# Interface review of a minibinder for bacterial guanylate kinase

## The starting design and how it sits

The starting design is a helical minibinder of 74 residues, directed at a bacterial guanylate kinase.

Target sequence: MGGDSRFNMERGNLFIISAPSGAGKTTLCRRVLKKIPDLVFSISHTTRSPRAGEISGSDYYFVSSEEFDRLVCEGAFIEWARVHDHCYGTSRKEVLYRMEHGLDVLLDIDIQGAREVVSIFADAVTVFILPPSLSELEKRLIGRGTEDIAELQMRLDNARKELRAVEEYEFAVLNDDLDRAVTDFTGIVLAFRNRTVRTLQRPGLAEALQIG

Starting binder sequence: QRLSPEERAGLRQGFRYLIREMEALKAANPRPSMAEYDAAFDRAMAEAHRRYGGNPRLHQAILNAYIRYVSERR

The two are predicted to dock like this:
Amino acid sequence: MGGDSRFNMERGNLFIISAPSGAGKTTLCRRVLKKIPDLVFSISHTTRSPRAGEISGSDYYFVSSEEFDRLVCEGAFIEWARVHDHCYGTSRKEVLYRMEHGLDVLLDIDIQGAREVVSIFADAVTVFILPPSLSELEKRLIGRGTEDIAELQMRLDNARKELRAVEEYEFAVLNDDLDRAVTDFTGIVLAFRNRTVRTLQRPGLAEALQIG
Amino acid sequence: QRLSPEERAGLRQGFRYLIREMEALKAANPRPSMAEYDAAFDRAMAEAHRRYGGNPRLHQAILNAYIRYVSERR
Repeated sequence: MGGDSRFNMERGNLFIISAPSGAGKTTLCRRVLKKIPDLVFSISHTTRSPRAGEISGSDYYFVSSEEFDRLVCEGAFIEWARVHDHCYGTSRKEVLYRMEHGLDVLLDIDIQGAREVVSIFADAVTVFILPPSLSELEKRLIGRGTEDIAELQMRLDNARKELRAVEEYEFAVLNDDLDRAVTDFTGIVLAFRNRTVRTLQRPGLAEALQIG
Repeated sequence: QRLSPEERAGLRQGFRYLIREMEALKAANPRPSMAEYDAAFDRAMAEAHRRYGGNPRLHQAILNAYIRYVSERR
């Protein structure tokens, strides 16, 4: 491999994280992004309206349906889907440059989006966040306290469906103790940073060791 | 949905064009800014679409082939 310029640049990994609502994924992601250097969040596009506390350019790029359709036609998305009454898309601009320039990218998407991304990025690392029990998940959803009973039951049913998908994921992180969950997820990221192919991408290392 | 023979030829040509353009960018500027990279990618995708595409599905297929190529070189 000596002298092959294709291996002069580190290439990052794509980490896909999914969880049922109420599993604590948002808090876990924020902690992990703060702790792990050179791990960046991929901000998705959506046509739904922001919820209380969500910020455009941080949680999502909130766009009109018309703008979303334009972006589809321009090839802006690695994947996109309609989920109920709204569209979601993973922007290529959030992912390709960063990965090609040595950053790990964290992609927070639902199970349908994860399947699509894996079909394109066969080496994407999939991580599912588990709550400690269904009882605790229900407690967290009830404790938010603003939905009527029918809405709560629908959210619980959706969460149960999402939990059944865990077997499709390469890794599962139990979010019982947040500090332990952060440690466990950090371990996954660091393990993939130390795969042989990744380590040998460090500038000059393979040449200095006369490997390849 | 399967691509026609003409669409498969367009996919191969668009994919090769995109690889050539992005490799030329890297040769001329090994450490582009994100803005320079994105602008070059947008130009190359638009030109590949104009020459070899003609519909959003083929345009998407060209992008996906590029992504698979750069991902699988590891």

All structures here are computer models, and the effects on binding are predicted from them rather than measured.

The binder lies mainly against the target helix that carries Arg92, Lys93, Leu96, Tyr97 and Glu100. Binder helix 2 meets it through Met34, Tyr37, Asp38, Phe41 and Asp42, while Lys26 on helix 1 forms a salt bridge with target Glu100. Binder helix 3 extends across the neighbouring surface to target Phe77, Ile120, Phe121 and Arg11. Each trial makes one change to the parent sequence, meaning the best design so far, and is compared with it.

## The contact faces of helices 2 and 3

Trial 1 applies p.Asp38Tyr to helix 2, where the binder's aspartate rests against target Lys93. The predicted binding is greatly weakened relative to the parent sequence. The variant has no reliable modelled placement, so its contacts cannot explain the loss.

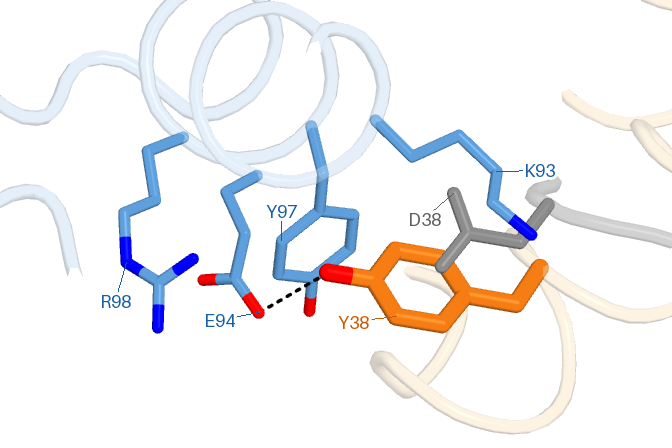
The p.Asp38Tyr change, with the old side chain in gray, the new one in orange, and target Lys93, Glu94, Tyr97 and Arg98 in blue. These views use one predicted model apiece and draw its polar contacts as dashes; some don't hold up in repeat predictions, and the text doesn't count them.

Trial 2 concerns binder Gln60 on helix 3, which hydrogen-bonds to the backbone of target Phe77. If the binder is given p.Gln60Met, it will likely bind the target much worse. No dependable pose emerges. Methionine cannot reproduce the amide's hydrogen bonding, which may matter in the starting arrangement.

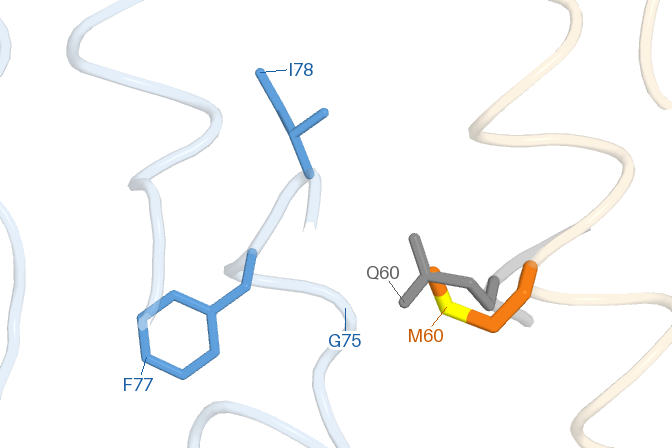
The p.Gln60Met change beside target Gly75, Phe77 and Ile78.

Trial 3, p.Ile67Val, shortens a helix 3 side chain nestled among target Ile78, Leu96, Ile120 and Phe121. For this variant, we'd expect binding to be weaker than the parent sequence's. Valine keeps those neighbours except Ile120, which also loses touch with binder Arg68, and binder Ser71 gives up its hydrogen bond to target Arg11. New contacts from binder Tyr66 apparently do not compensate.

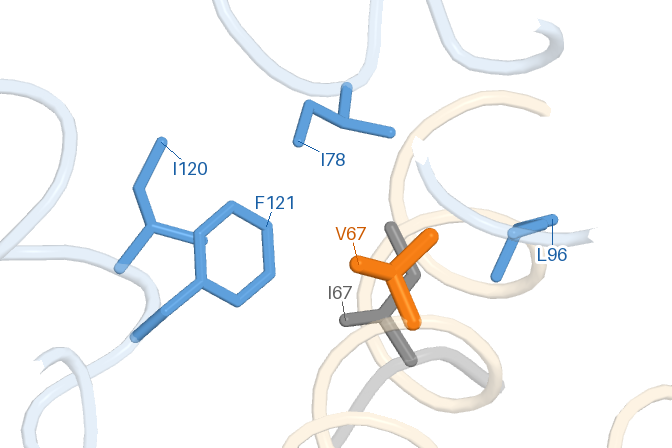
The p.Ile67Val change among target Ile78, Leu96, Ile120 and Phe121.

Trial 4, p.Ile67Ser, replaces the same isoleucine, putting a small polar residue in that hydrophobic patch. The call is for improved binding in the model, and the variant becomes the parent sequence. Serine hydrogen-bonds to target Arg92 and still touches Phe121. The binder shifts, bringing its Pro32 onto target His101 and its Met34 onto target Lys93 and Glu94. Binder Phe41 and Asp42 leave target Arg92, and binder Gln60 loses its backbone bond. The new hydrogen bond and seating plausibly outweigh these losses.

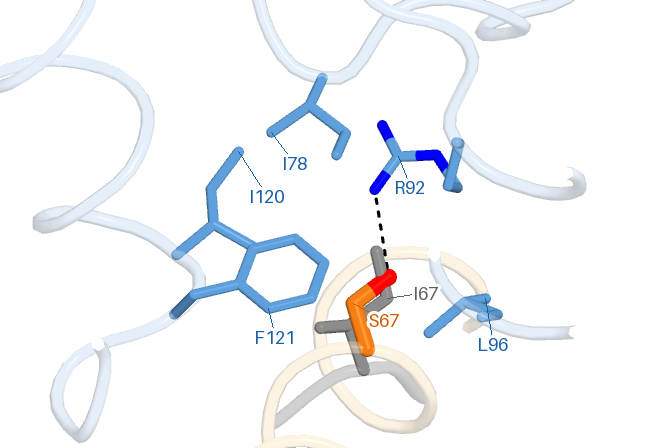
The p.Ile67Ser change with target Ile78, Arg92, Leu96, Ile120 and Phe121.

## Helix 1 and the later turns of helix 3

Trial 5 moves to binder Arg16 on helix 1, which has no lasting contact with the target. Given p.Arg16Leu, the binder will likely bind about as well as before. Leucine also stays clear of the target, probably explaining the indifference, and the change is not kept.

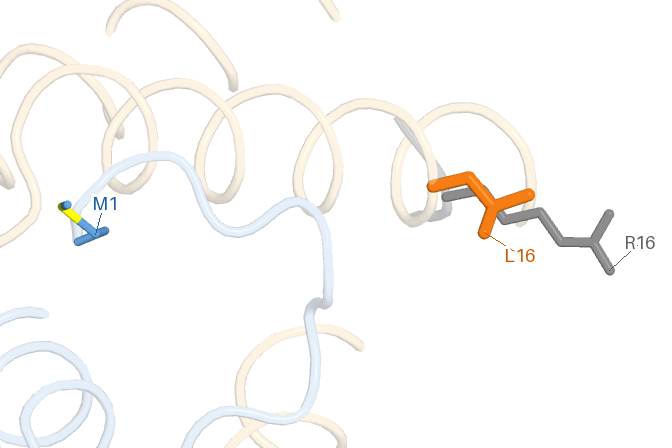
The p.Arg16Leu change, shown with target Met1.

Trial 6 makes p.Tyr69Glu on helix 3. In the current parent sequence, this tyrosine lies against target Arg11 and hydrogen-bonds to it through both backbone and side chain. We'd expect the variant's binding to be on par with the parent sequence's. Glutamate finds no stable partner, and binder Arg68 loses its bond to target Ser119, suggesting that these edge contacts contribute little. Tyrosine stays.

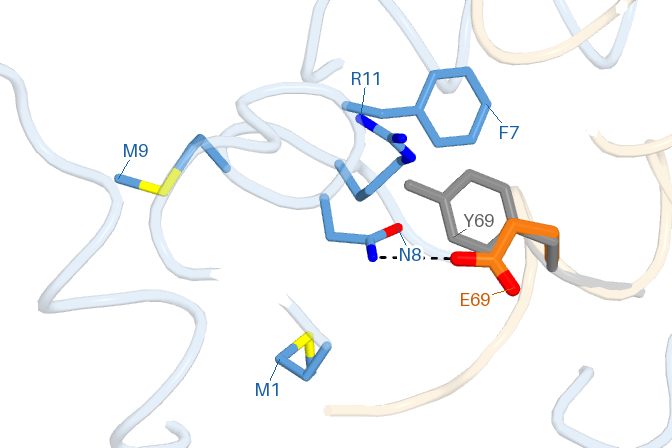
The p.Tyr69Glu change with target Met1, Phe7, Asn8, Met9 and Arg11.

Trial 7, p.Tyr66His, alters a helix 3 ring that contacts target Leu96 and Glu100 and hydrogen-bonds to the latter. Predicted binding is sharply weakened relative to the parent sequence. Histidine only grazes Leu96, and the salt bridge from binder Asp38 to target Lys93 disappears. A smaller, more polar ring probably covers the leucine poorly.

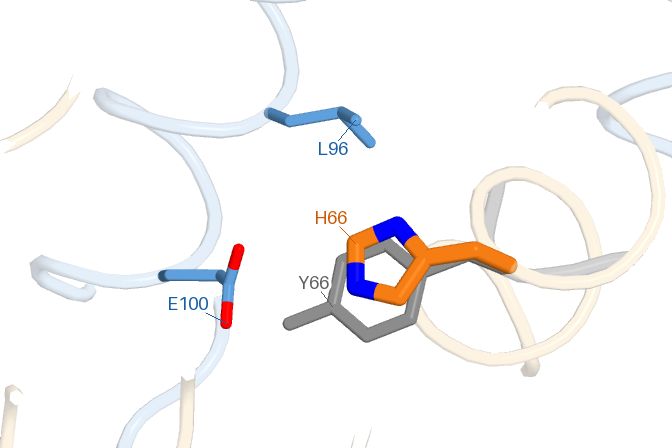
The p.Tyr66His change next to target Leu96 and Glu100.

Trial 8 takes binder Lys26 on helix 1, which touches target Met9 and pairs with the charge of Glu100. If the binder is given p.Lys26Tyr, it will likely bind the target better, so this change is carried forward. Tyrosine lies against target Arg6, Glu100 and His101, hydrogen-bonds to Glu100, and makes a backbone hydrogen bond to target Ser5. The ring's broad surface seems to be worth more than the salt bridge.

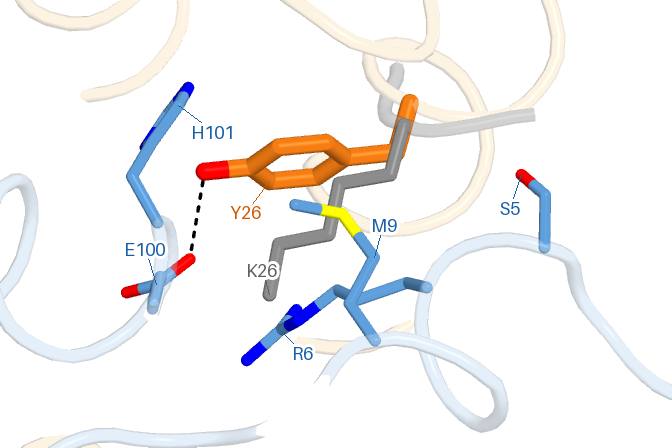
The p.Lys26Tyr change with target Ser5, Arg6, Met9, Glu100 and His101.

## The surfaces around target Tyr97 and Phe121

Trial 9 applies p.Asp38Tyr to a parent sequence that now carries Ser67 and Tyr26. Here the aspartate both touches target Lys93 and forms a salt bridge with it. For this variant, we'd expect stronger binding, and it becomes the parent sequence. Tyrosine spreads across target Lys93, Glu94 and Tyr97, while binder Ser67 gains contact with target Leu96. The same change fares very badly in trial 1, so the intervening changes, perhaps through the shifted pose, appear to let the ring fit.

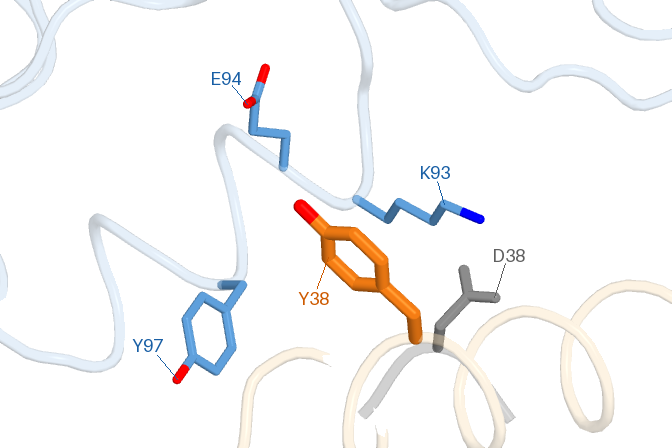
The p.Asp38Tyr change beside target Lys93, Glu94 and Tyr97.

Trial 10, p.Tyr37His, changes the adjacent helix 2 residue, which leans on target Tyr97 and hydrogen-bonds to Glu100. The computed call is much weaker binding than the parent sequence's. Histidine retains the Tyr97 contact but not the hydrogen bond. This trial alone cannot separate the missing bond from the effect of a smaller, more polar ring.

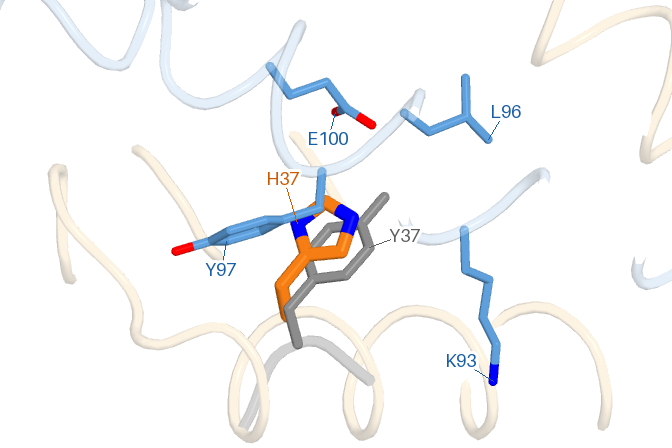
The p.Tyr37His change with target Lys93, Leu96, Tyr97 and Glu100.

Trial 11 involves binder Arg68 on helix 3, a hydrogen-bond partner of the target Ser119 backbone. With p.Arg68Lys, the binder will likely bind no differently. Lysine merely brushes target Ile120, so the bond looks dispensable, as it does in trial 6. The parent sequence keeps arginine.

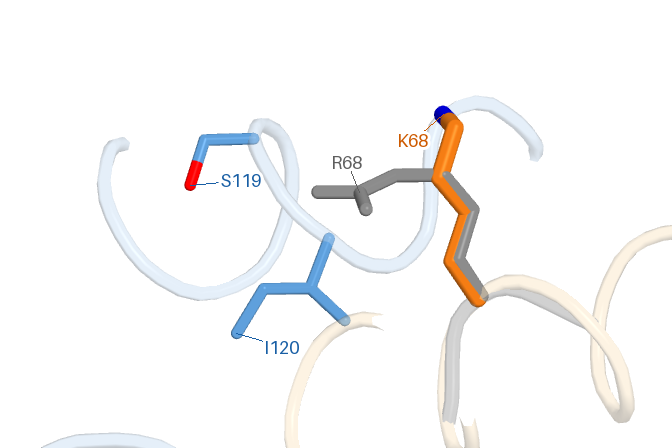
The p.Arg68Lys change near target Ser119 and Ile120.

Trial 12 introduces p.Ser71Val near the end of helix 3, where serine touches target Phe121. We'd expect this variant to bind roughly on par with the parent sequence. Valine reaches target Met99 as well as Phe121, and hydrogen bonds rearrange elsewhere. The added contact brings no evident benefit, and serine remains.

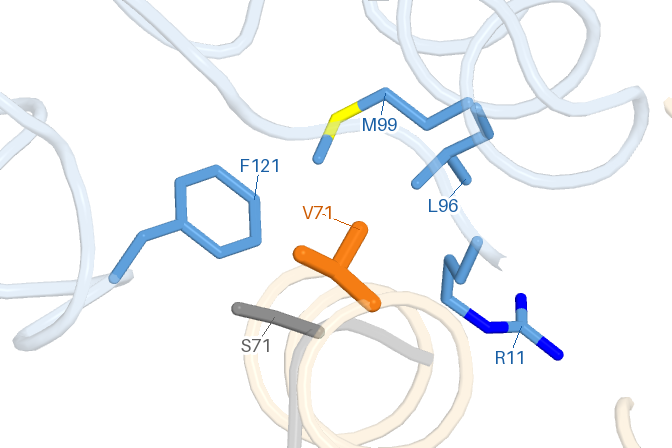
The p.Ser71Val change with target Arg11, Leu96, Met99 and Phe121.

Trial 13, p.Tyr38Thr, removes the helix 2 ring that spans target Lys93, Glu94 and Tyr97. Predicted binding is essentially unchanged, and tyrosine is retained. Threonine touches only Lys93, while binder Met34 picks up target Glu94. The gain in trial 9 may therefore owe as much to replacing aspartate with a neutral residue as to the ring itself.

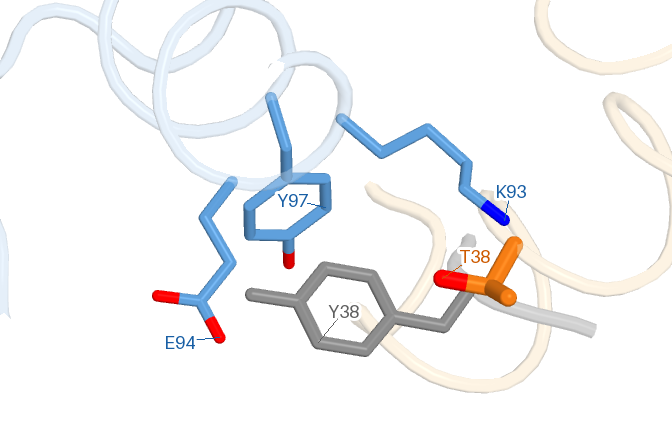
The p.Tyr38Thr change beside target Lys93, Glu94 and Tyr97.

Trial 14 revisits binder Ser67, which hydrogen-bonds to target Arg92 and sits against Leu96 and Phe121. If the binder is given p.Ser67Ala, it will likely bind far worse. Alanine keeps only the Phe121 contact, and gains elsewhere do not rescue it. Since alanine differs by just the hydroxyl, and valine also fares poorly here, serine's advantage probably lies in its hydrogen bond more than its small size.

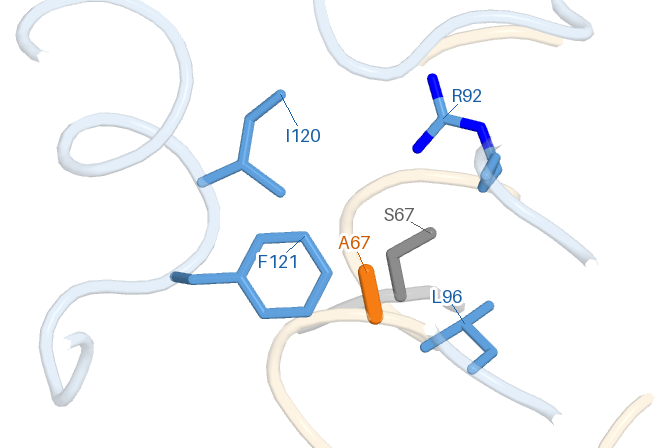
The p.Ser67Ala change among target Arg92, Leu96, Ile120 and Phe121.

Trial 15, p.Tyr37Phe, keeps the binder ring that meets target Tyr97 but removes the hydroxyl bonded to Glu100. For this variant, we'd expect binding comparable to the parent sequence's. Phenylalanine settles against target Lys93, Leu96 and Tyr97. Taken with the histidine result, this suggests that a large hydrophobic ring matters more than the hydrogen bond. The change is not carried forward.

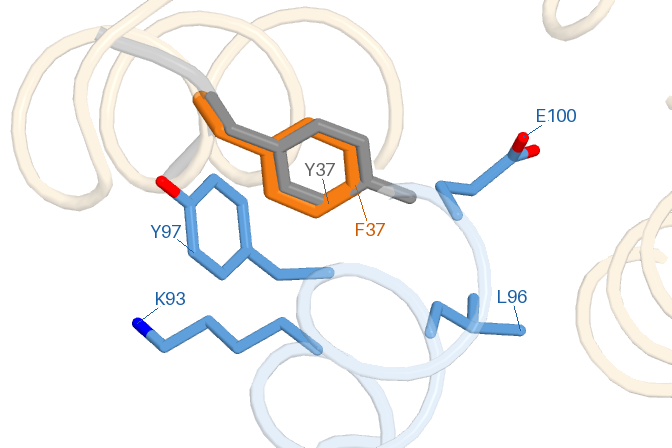
The p.Tyr37Phe change with target Lys93, Leu96, Tyr97 and Glu100.

## Polar partners of target Arg92 and Lys93

Trial 16, p.Asn64Gln, lengthens a helix 3 amide that hydrogen-bonds to target Arg92 and touches Ile120. The prediction is for severely weakened binding relative to the parent sequence. The variant cannot be placed on the target with confidence. The extra methylene may push the amide out of position, though this is conjecture.

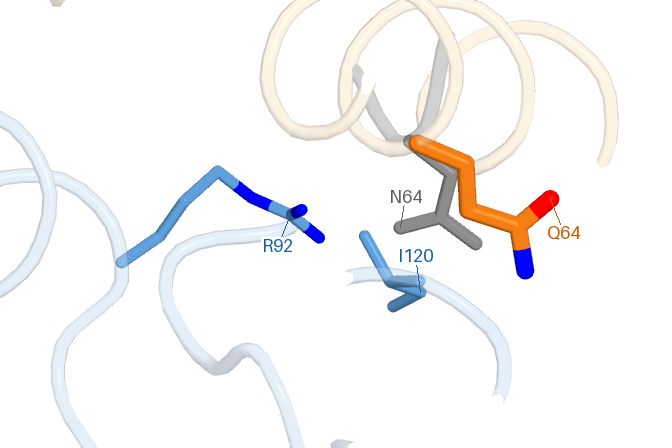
The p.Asn64Gln variant laid onto the earlier design's pose, with target Arg92 and Ile120.

Trial 17 concerns binder Asp42 on helix 2, which lies against target Lys93 in a salt bridge. Given p.Asp42Gln, the binder will likely bind much as before. Glutamine makes only glancing contact with the lysine, so the charge pair seems to add little, perhaps because water competes for it. Aspartate stays.

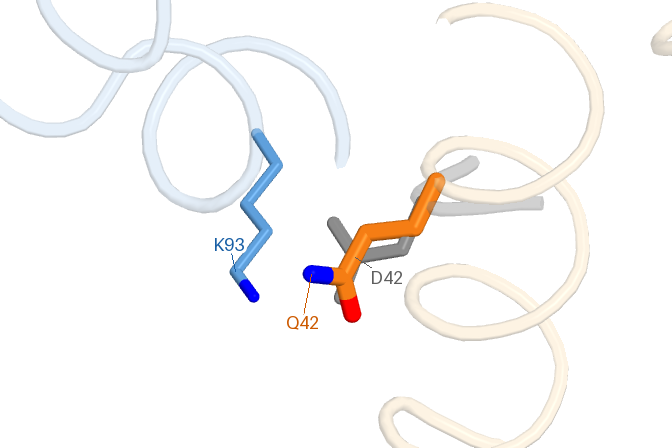
The p.Asp42Gln change next to target Lys93.

## The interface as a whole

The best design is the one from trial 9, combining p.Lys26Tyr, p.Asp38Tyr and p.Ile67Ser. It is predicted to bind far better than the starting design, and its interface is modelled with confidence.

Final binder sequence: QRLSPEERAGLRQGFRYLIREMEALYAANPRPSMAEYYAAFDRAMAEAHRRYGGNPRLHQAILNAYSRYVSERR

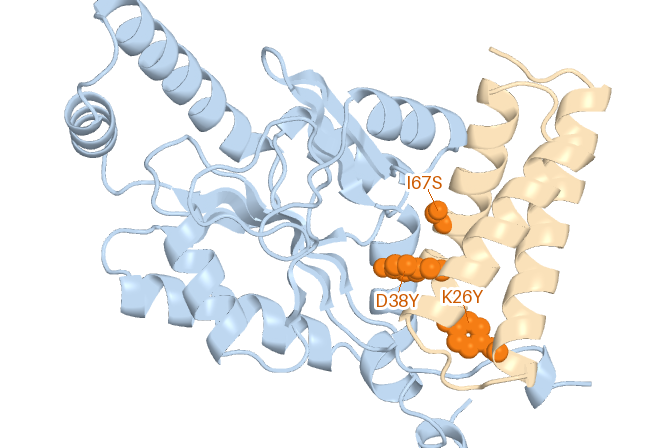
The whole final complex, with the target in pale blue, the binder in pale orange, and side chains that differ from the start as orange spheres.

The predictions favor a binder that offers short polar side chains to target Arg92 and covers the rest of that helix with aromatic rings. Binder Ser67 and Asn64 supply the hydrogen bonds to the arginine. Binder Tyr66 covers target Leu96, tyrosine or phenylalanine at binder position 37 meets target Tyr97, and binder Tyr26 rests on target His101. At binder position 38, a neutral tyrosine or threonine is favored once Ser67 and Tyr26 are present. Binder Pro32, Met34, Phe41, His59, Leu63 and Val70 also line the interface, but their preferences are untested.

Binder positions 16, 42, 68, 69 and 71 tolerate the changes tried, with no predicted gain. The predictions argue against histidine at 37 or 66, glutamine at 64, alanine or valine at 67 and, at least in the starting design, methionine at 60. They also caution against carrying a verdict from one parent sequence to another, since tyrosine at 38 is favored only after other parts of the interface have changed.